Interviewer: The target is a DUF2203 family protein, with this sequence: MTDTQLDIAASPRRIFTVDEANGMLPAIDAIFREMDAKSARARELSDLVADLEAYWGKSIDEAANDEHARYVMLKEELAAALQAVNEAAIRLTGLGCELKDPNRGLVDFYAYVNGDLVYLCWQRGEKDVAFWHTLEAGFPGRRPLLK

The starting minibinder is: SEALEKALKLVERMKNSLEGMIEVYSDSETLDEFASMAIKVDLSLIKEAAAKADDEEKKEIREAVAEAMKEVEEKLRRKRQ

Modelled complex:
């Protein structure tokens, strides 16, 4: 084991090449699709819960109400869907990238470009990792990779 | 009691869910939408779990909710600095 390997092992963060970041995109896209599905399910469940509340008023809380069990089940399913979005986001960051703006689908990867530590920057919908920005600049300051 | 224990576990679950949302959603509109859903549904489930709790236990549950919400608000404030 060389001193360089030991230095890399002690690093607090994963460093990507452009090829490594591009290799992660299919997994990242799959996680975004899961987050979309769970978010959509949460909105659907919220509407179903609201419909029962509007129809029954406070009587939906009574155990004698024939819909009470379904009401409780829908609330528990809603809580679970919201937690599933959180868990998917944790899995995404567990790949070593950073989720900077989940609604815009912004993902950053630590990388070296011309010897400087920067972020490779990818937005959901882009074919591949084609941009970088300084750690300070963020998405608005991103520049194309020259290759 | 069993009611107290169950309700306090649900309070912790609500806190963790809201803190996770703060990490996931950067825009205030989306965060407000999902946080509102979570607060409403989890408070409803906490209230149901606490139905058989006595008055002192209900007081303890309300205090736990207030403390959890205070911690969530502090996390949001720190995130937005």
């Amino acid at each position: 084991m060389t001193d360089t390997q030991l230095d890399i092992a002690a690093s607090p963060r994963r460093i990507f090449t452009v090829d490594e970041a591009n290799g992660m995109l299919p997994a990242i896209d799959a996680i975004f699709r899961e987050m979309d599905a769970k978010s959509a399910r949460a909105r659907e469940l919220s509407d179903l819960v609201a419909d029962l509340e509007a129809y029954w008023g406070k009587s939906i809380d009574e155990a004698a109400n024939d819909e009470h069990a379904r009401y409780v089940m829908l609330k528990e399913e809603l809580a679970a869907a919201l937690q599933a979005v959180n868990e998917a986001a944790i899995r995404l960051t567990g790949l070593g990238c950073e989720l900077k703006d989940p609604n815009r689908g912004l993902v950053d990867f630590y990388a070296y470009v011309n010897g400087d530590l920067v972020y490779l920057c990818w937005q959901r919908g882009e074919k591949d990792v084609a941009f970088w920005h300084t750690l300070e600049a963020g998405f608005p300051g991103r520049r194309p990779l020259l290759k | 009691s069993e009611a107290l224990e169950k309700a306090l576990k649900l309070v912790e679950r609500m806190k963790n869910s809201l803190e996770g949302m703060i990490e996931v959603y950067s825009d205030s509109e989306t965060l407000d939408e999902f946080a509102s859903m979570a607060i409403k549904v989890d408070l409803s489930l906490i209230k149901e779990a606490a139905a058989k709790a006595d008055d002192e236990e209900k007081k303890e549950i309300r205090e736990a909710v207030a403390e959890a919400m205070k911690e969530v608000e502090e996390k949001l404030r720190r995130k937005r600095q």

Designer: Every structure and binding outcome here is a computational prediction, and none comes from an assay.

Interviewer: Is the binder with Thr30 to Val, Glu33 to Asp and Leu45 to Asp predicted to be worse than the starting design?

Designer: Yes, far worse, and no reliable bound structure emerges. Originally, Thr30 hydrogen-bonds to the target's Asn103, Glu33 forms a salt bridge with its Arg43, and Leu45 rests against its Lys75 and Glu76. Valine lacks the hydroxyl, Asp33 has less reach, and Asp45 puts negative charge near Glu76. Any of these could hurt.

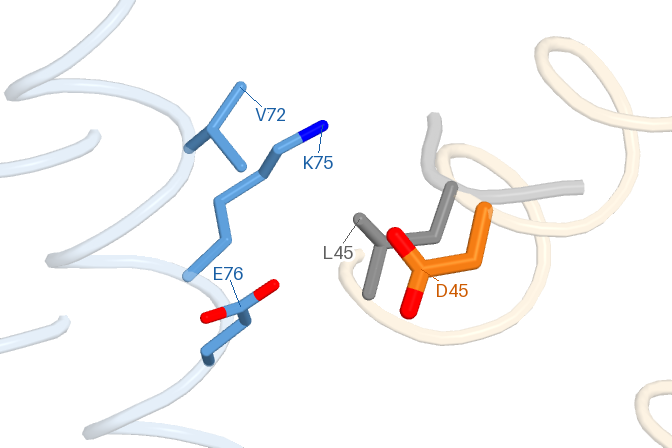
Leu45 to Asp near the target's Val72, Lys75 and Glu76, with the old side chain gray, the new one orange and target residues blue. In every panel, a dashed line is a polar contact in that particular model; a bond that most other predictions lack is treated as absent in the text.

Interviewer: Does the variant with Met37 to Leu and Lys40 to Asp hold on more tightly?

Designer: Seemingly not; its predicted grip loosens. On the binder's second helix, Met37 spans the target's Arg43, Ser46 and Leu82, while the shorter leucine reaches only Leu82. Asp40 also gives up lysine's salt bridge to the target's Glu53. The starting design stays.

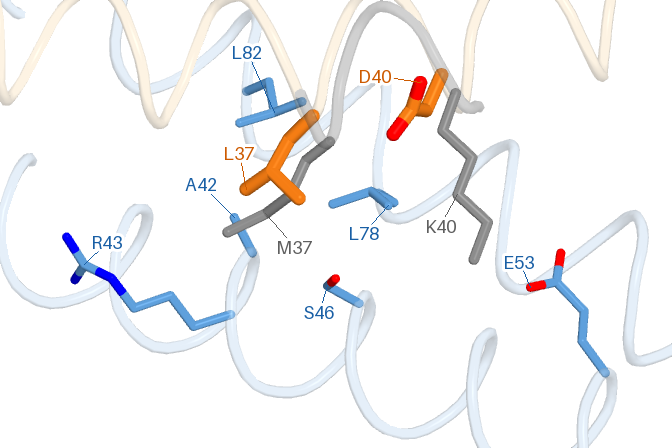
Met37 to Leu and Lys40 to Asp near the target's Arg43, Ser46, Glu53 and Leu82.

Interviewer: Gly20 to Ser, Ser26 to Pro and Asp42 to Tyr: good idea or bad for binding?

Designer: Good idea; predicted affinity rises, and all three carry forward as the running best. Ser20 and Tyr42 turn glancing contacts into packing against the target's Asn86 and Ala79, respectively, and the binder's Met21 now meets Asn86 too. Pro26 makes no lasting contact but may stiffen its loop. Their contributions can't be separated.

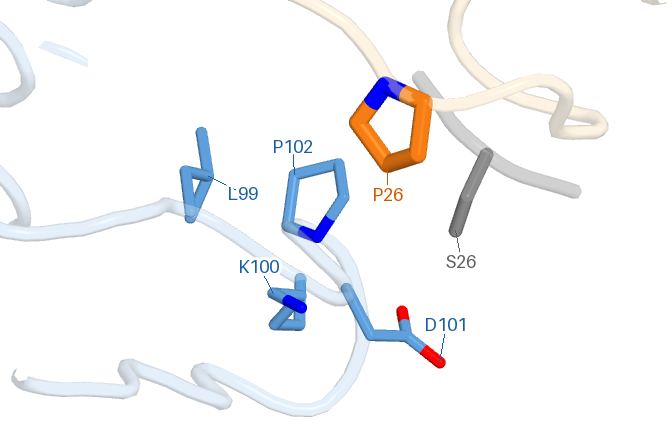
Ser26 to Pro near the target's Leu99, Lys100, Asp101 and Pro102.

Interviewer: Is the variant with Pro26 to Tyr and Phe34 to Leu worse than the running best?

Designer: Yes, it is predicted to bind less well. Phe34 covers the target's Ser39, Arg43, Leu82 and Val85, whereas leucine only grazes the last two. Tyr26 finds no partner and gives up proline's rigidity, so either mutation could matter.

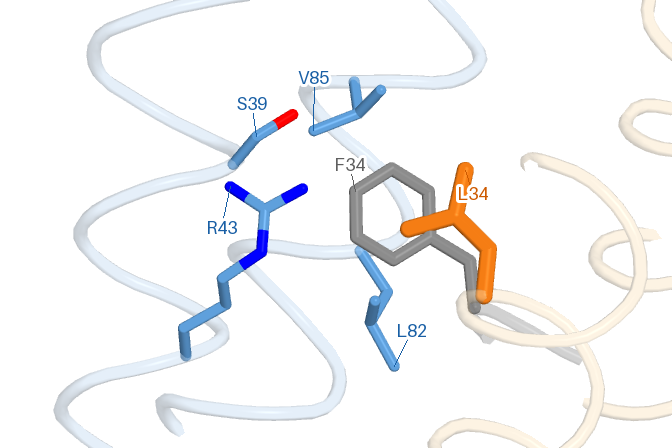
Phe34 to Leu near the target's Ser39, Arg43, Leu82 and Val85.

Interviewer: Do Ala38 to Ile, Val41 to Phe and Leu45 to Trp tighten the hold?

Designer: Seemingly not; the modelled grip loosens sharply. Ile38 now presses on the target's Leu82, and both new rings reach its Ala79. But the binder's Lys40 loses its salt bridge, Ser44 its hydrogen bond to the target's Lys75, and Tyr42 its packing. The combined bulk probably disturbs how the helix sits.

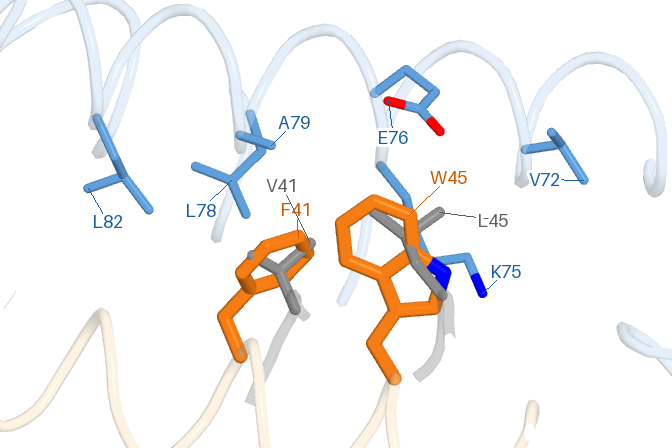
Val41 to Phe and Leu45 to Trp near the target's Lys75, Glu76, Leu78 and Ala79.

Interviewer: Phe34 to Gln with Leu45 to Gln: good idea or bad?

Designer: Bad idea; predicted binding drops. Phe34 and Leu45 lie snugly against the target, while both glutamines merely skim it, and the binder's Ser20 slips off the target's Asn86. Losing both hydrophobic contacts together may be the cost.

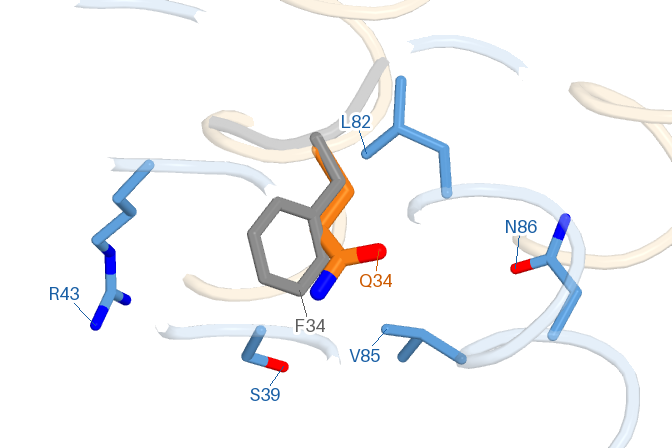
Phe34 to Gln near the target's Ser39, Leu82, Val85 and Asn86.

Interviewer: Is the variant with Glu48 to Asp and Lys58 to Arg a worse binder?

Designer: No, it is computed to be about equivalent, and isn't kept. Position 48 trades a hydrogen bond with the target's His68 for a salt bridge with its Lys75, but sits near the like-charged Asp61. These effects may cancel. Position 58, on the third helix, has no stable contact either way.

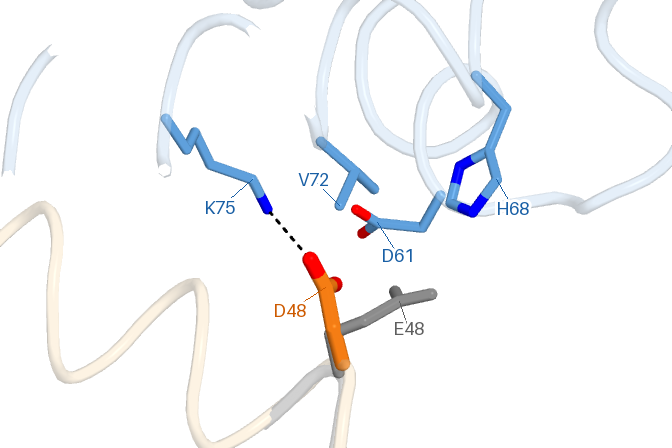
Glu48 to Asp near the target's Asp61, His68, Val72 and Lys75.

Interviewer: Does it hold more tightly with Arg13 to Val, Ser44 to Asp and Glu48 to Pro?

Designer: Seemingly not; the predicted grip is much weaker, and the binder shifts position. Arg13's salt bridge to the target's Glu76 disappears, as do the hydrogen bonds from Ser44 and Glu48. The first helix also loses contacts with the target's Asn86. Proline may distort the second helix, though it isn't tested alone.

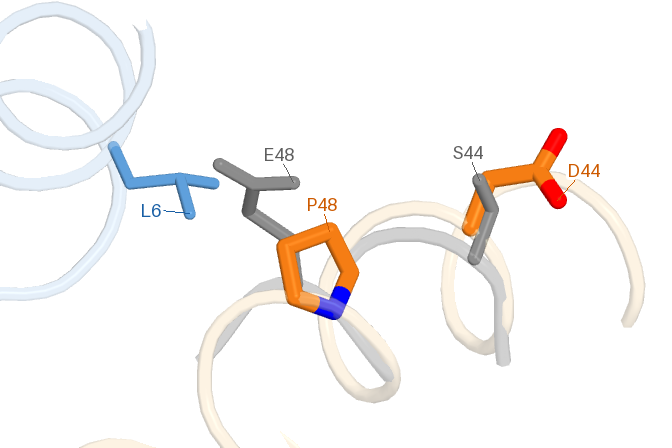
Glu48 to Pro and Ser44 to Asp with the target's Leu6, the earlier binder overlaid on the variant's pose.

Interviewer: How about Ser17 to Asn, Phe34 to Leu and Met37 to Phe: good or bad?

Designer: Bad; modelled binding falls. Asn17 still hydrogen-bonds to the target's Asn86, but Leu34 makes no lasting contact. Phe37 reaches the target's Leu78 in place of Arg43, and the binder's Glu33 loses its salt bridge to that arginine. Moving the ring along the helix apparently doesn't preserve the fit.

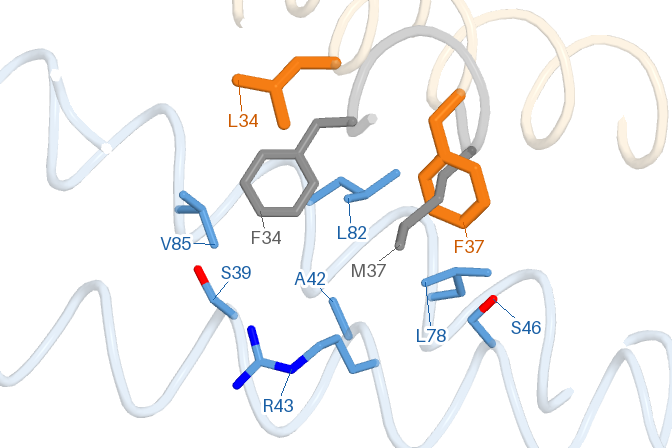
Met37 to Phe and Phe34 to Leu near the target's Arg43, Ser46, Leu78 and Leu82.

Interviewer: Is the variant with Ser20 to Glu and Lys40 to Leu worse than the running best?

Designer: No, the prediction is about level, so the running best stays. Glu20 adds a hydrogen bond to the target's Asn86 and reaches its Ile90, while Leu40 forfeits the Glu53 salt bridge. Either gains offset losses, or neither matters much.

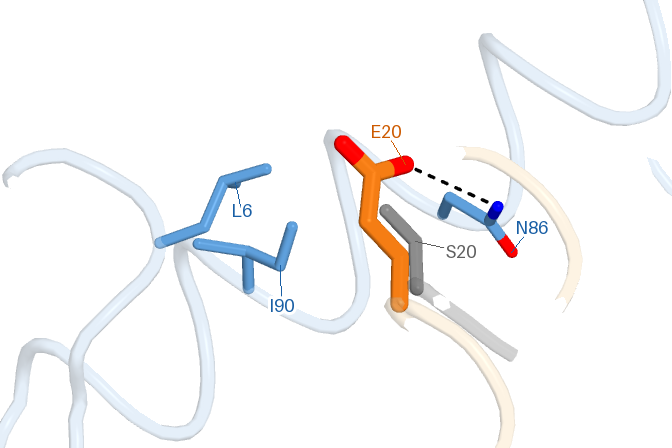
Ser20 to Glu near the target's Leu6, Asn86 and Ile90.

Interviewer: Do Lys40 to Ala, Val41 to Lys and Ser44 to Asn give a tighter hold?

Designer: Seemingly not; predicted binding is far weaker, with no dependable placement on the target. Val41 normally nestles against the target's Lys75 and Leu78, so a lysine would bring positive charge to a greasy spot beside another lysine. That is a plausible cause, though the Lys40 salt bridge and Ser44 hydroxyl go too.

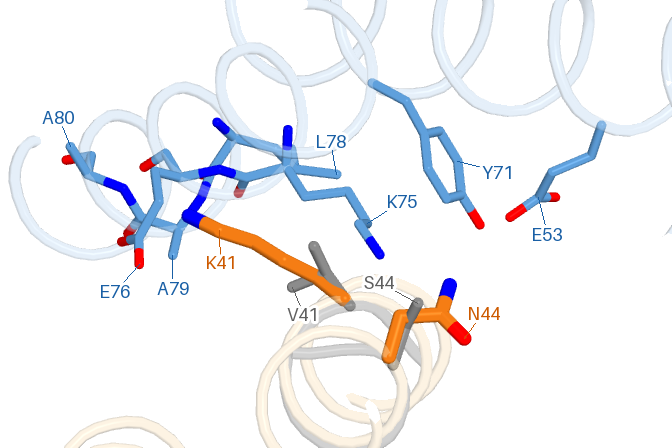
Val41 to Lys and Ser44 to Asn near the target's Lys75, Leu78 and Ala79, overlaid on the earlier design's pose.

Interviewer: Met37 to Val, Lys40 to Ser and Ser44 to Thr: good idea or bad?

Designer: Bad idea; computed binding drops steeply. Thr44 keeps the hydrogen bond to the target's Lys75, but Ser40 can't bridge to Glu53, and Val37 trades methionine's broad contact for just the target's Leu78. Lost reach at 37 may matter, and valine and threonine both suit helices poorly.

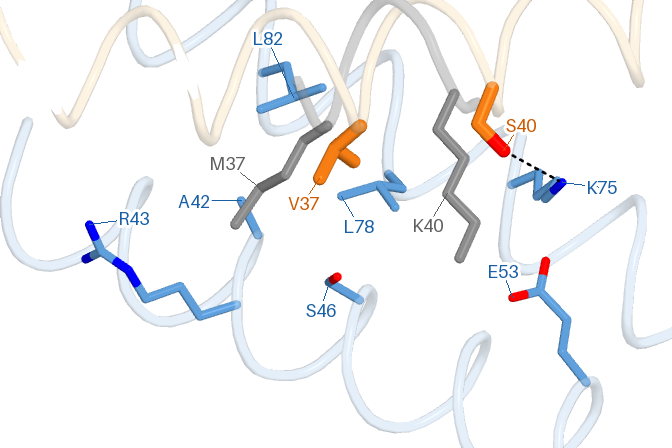
Met37 to Val and Lys40 to Ser near the target's Arg43, Ser46, Glu53, Leu78 and Leu82.

Interviewer: Is the variant with Lys40 to Tyr and Glu48 to Ile worse at binding?

Designer: No, it is predicted to be comparable, and isn't adopted. Tyr40 replaces the salt bridge with a hydrogen bond to the target's Glu53 and lies against its Val49. Ile48 loses the His68 hydrogen bond and only brushes the target. Both positions appear fairly forgiving.

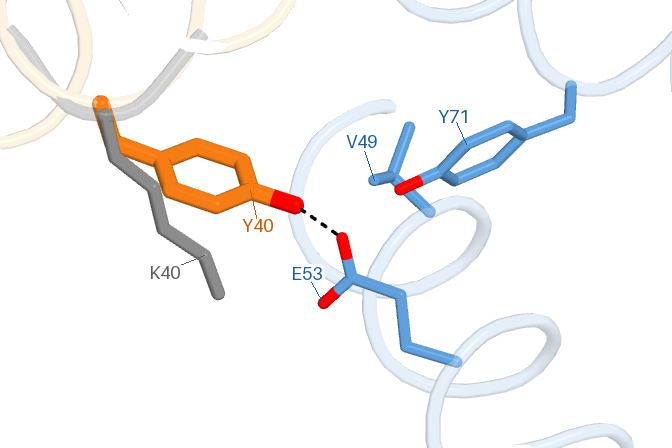
Lys40 to Tyr near the target's Val49, Glu53 and Tyr71.

Interviewer: Does the variant with Met21 to Tyr and Lys40 to Leu hold on better?

Designer: Seemingly not; its expected grip is far looser. Met21 packs against the target's Leu82 and Asn86. Tyrosine hydrogen-bonds to Leu82's backbone, but the binder's Ser17 and Ser20 lose their contacts with Asn86, and its Val24 leaves Ile90. Leu40 was tolerated alongside Glu20, so I suspect the ring crowds the first helix.

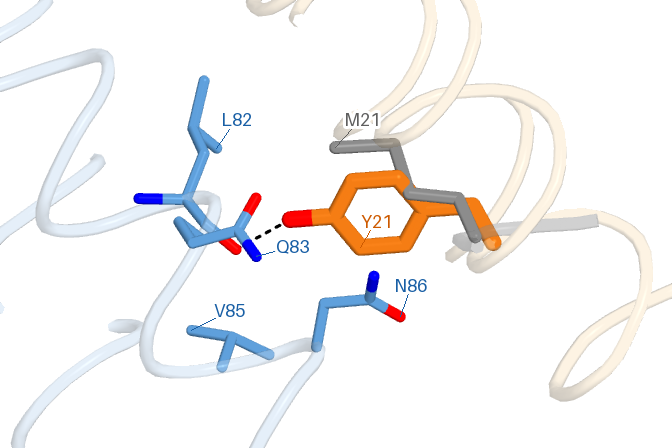
Met21 to Tyr near the target's Leu82, Gln83, Val85 and Asn86.

Interviewer: Tyr25 to Phe with Phe34 to Asn: good idea or bad?

Designer: Good idea; predicted affinity rises, and both join the running best. In the loop, Tyr25 packs only against the target's Pro102, while Phe25 also reaches its Met35, Val85, Ala89 and Leu99. Shedding the hydroxyl plausibly lets the ring enter this hydrophobic pocket. The binder's Pro26 now meets Leu99, and its Ser17 hydrogen-bonds to Gln83. Asn34 retains only Leu82, so a ring at 34 isn't essential here, though neither mutation is tested alone.

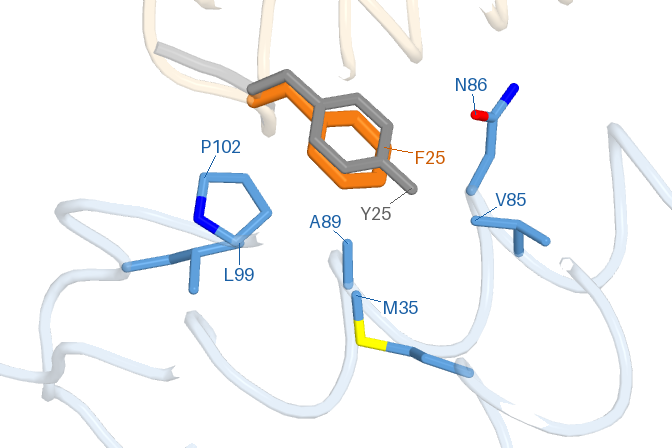
Tyr25 to Phe near the target's Met35, Val85, Ala89, Leu99 and Pro102.

Interviewer: Is the variant with Arg13 to Lys and Glu48 to Leu worse than that running best?

Designer: No, it is modelled as roughly equivalent, and isn't kept. Lys13 drops the salt bridge to the target's Glu76. Leu48 swaps the His68 hydrogen bond for packing against the target's His68 and Asp61, and removing the repulsion from Asp61 may compensate.

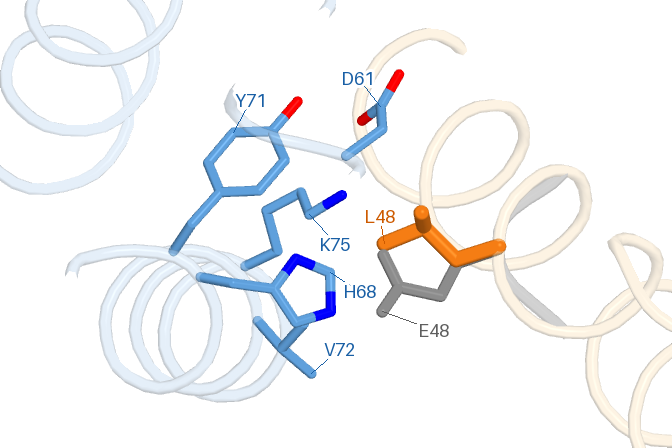
Glu48 to Leu near the target's Asp61, His68 and Val72.

Interviewer: Do Phe25 to Leu, Glu33 to Gln and Leu45 to Phe tighten the grip?

Designer: Seemingly not; the predicted hold weakens greatly. Leu25 only skims the pocket that phenylalanine fills, and neutral Gln33 loses the salt bridge to the target's Arg43. Phe45 keeps leucine's partners, but the binder's Arg13, Ser17 and Glu48 each lose a polar contact. The underfilled pocket is one likely contributor.

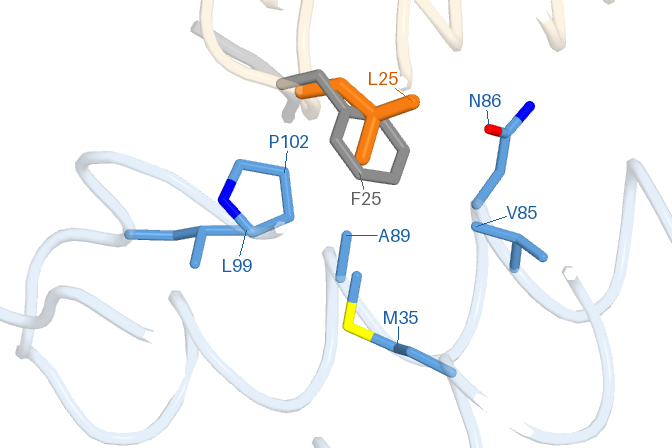
Phe25 to Leu near the target's Met35, Val85, Ala89, Leu99 and Pro102.

Interviewer: Which design comes out best overall?

Designer: The one carrying Gly20 to Ser, Tyr25 to Phe, Ser26 to Pro, Phe34 to Asn and Asp42 to Tyr. It is predicted to bind far better than the start, with a confidently modelled interface.

Its sequence is: SEALEKALKLVERMKNSLESMIEVFPDSETLDENASMAIKVYLSLIKEAAAKADDEEKKEIREAVAEAMKEVEEKLRRKRQ

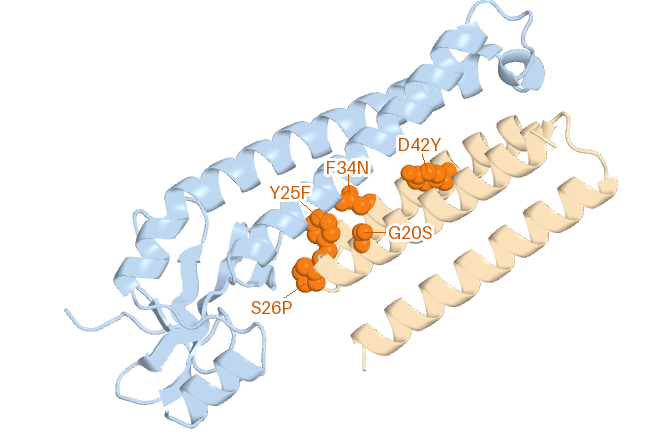
The final complex, with the target pale blue, the binder pale orange and side chains that differ from the start as orange spheres.

Interviewer: What does this target want from a binder?

Designer: The predictions favor phenylalanine at binder position 25, filling the target's pocket around Met35, Val85, Ala89 and Leu99, with Pro26 alongside. They favor flexible Met21 and Met37 and moderately sized Val41 and Leu45 against the target's helices, with Tyr42 on its Ala79. Around that packing, the binder's Ser17, Thr30, Glu33 and Ser44 supply polar links to the target's Asn86, Asn103, Arg43 and Lys75, respectively.

Binder positions 40 and 48 accept several side chains, and 34 seems to depend on context. The predictions disfavor extra bulk at 21, 41 and 45, charge at 41 or 45, shorter side chains at 37, and proline at 48. Since the mutations always come in groups, each preference remains an inference.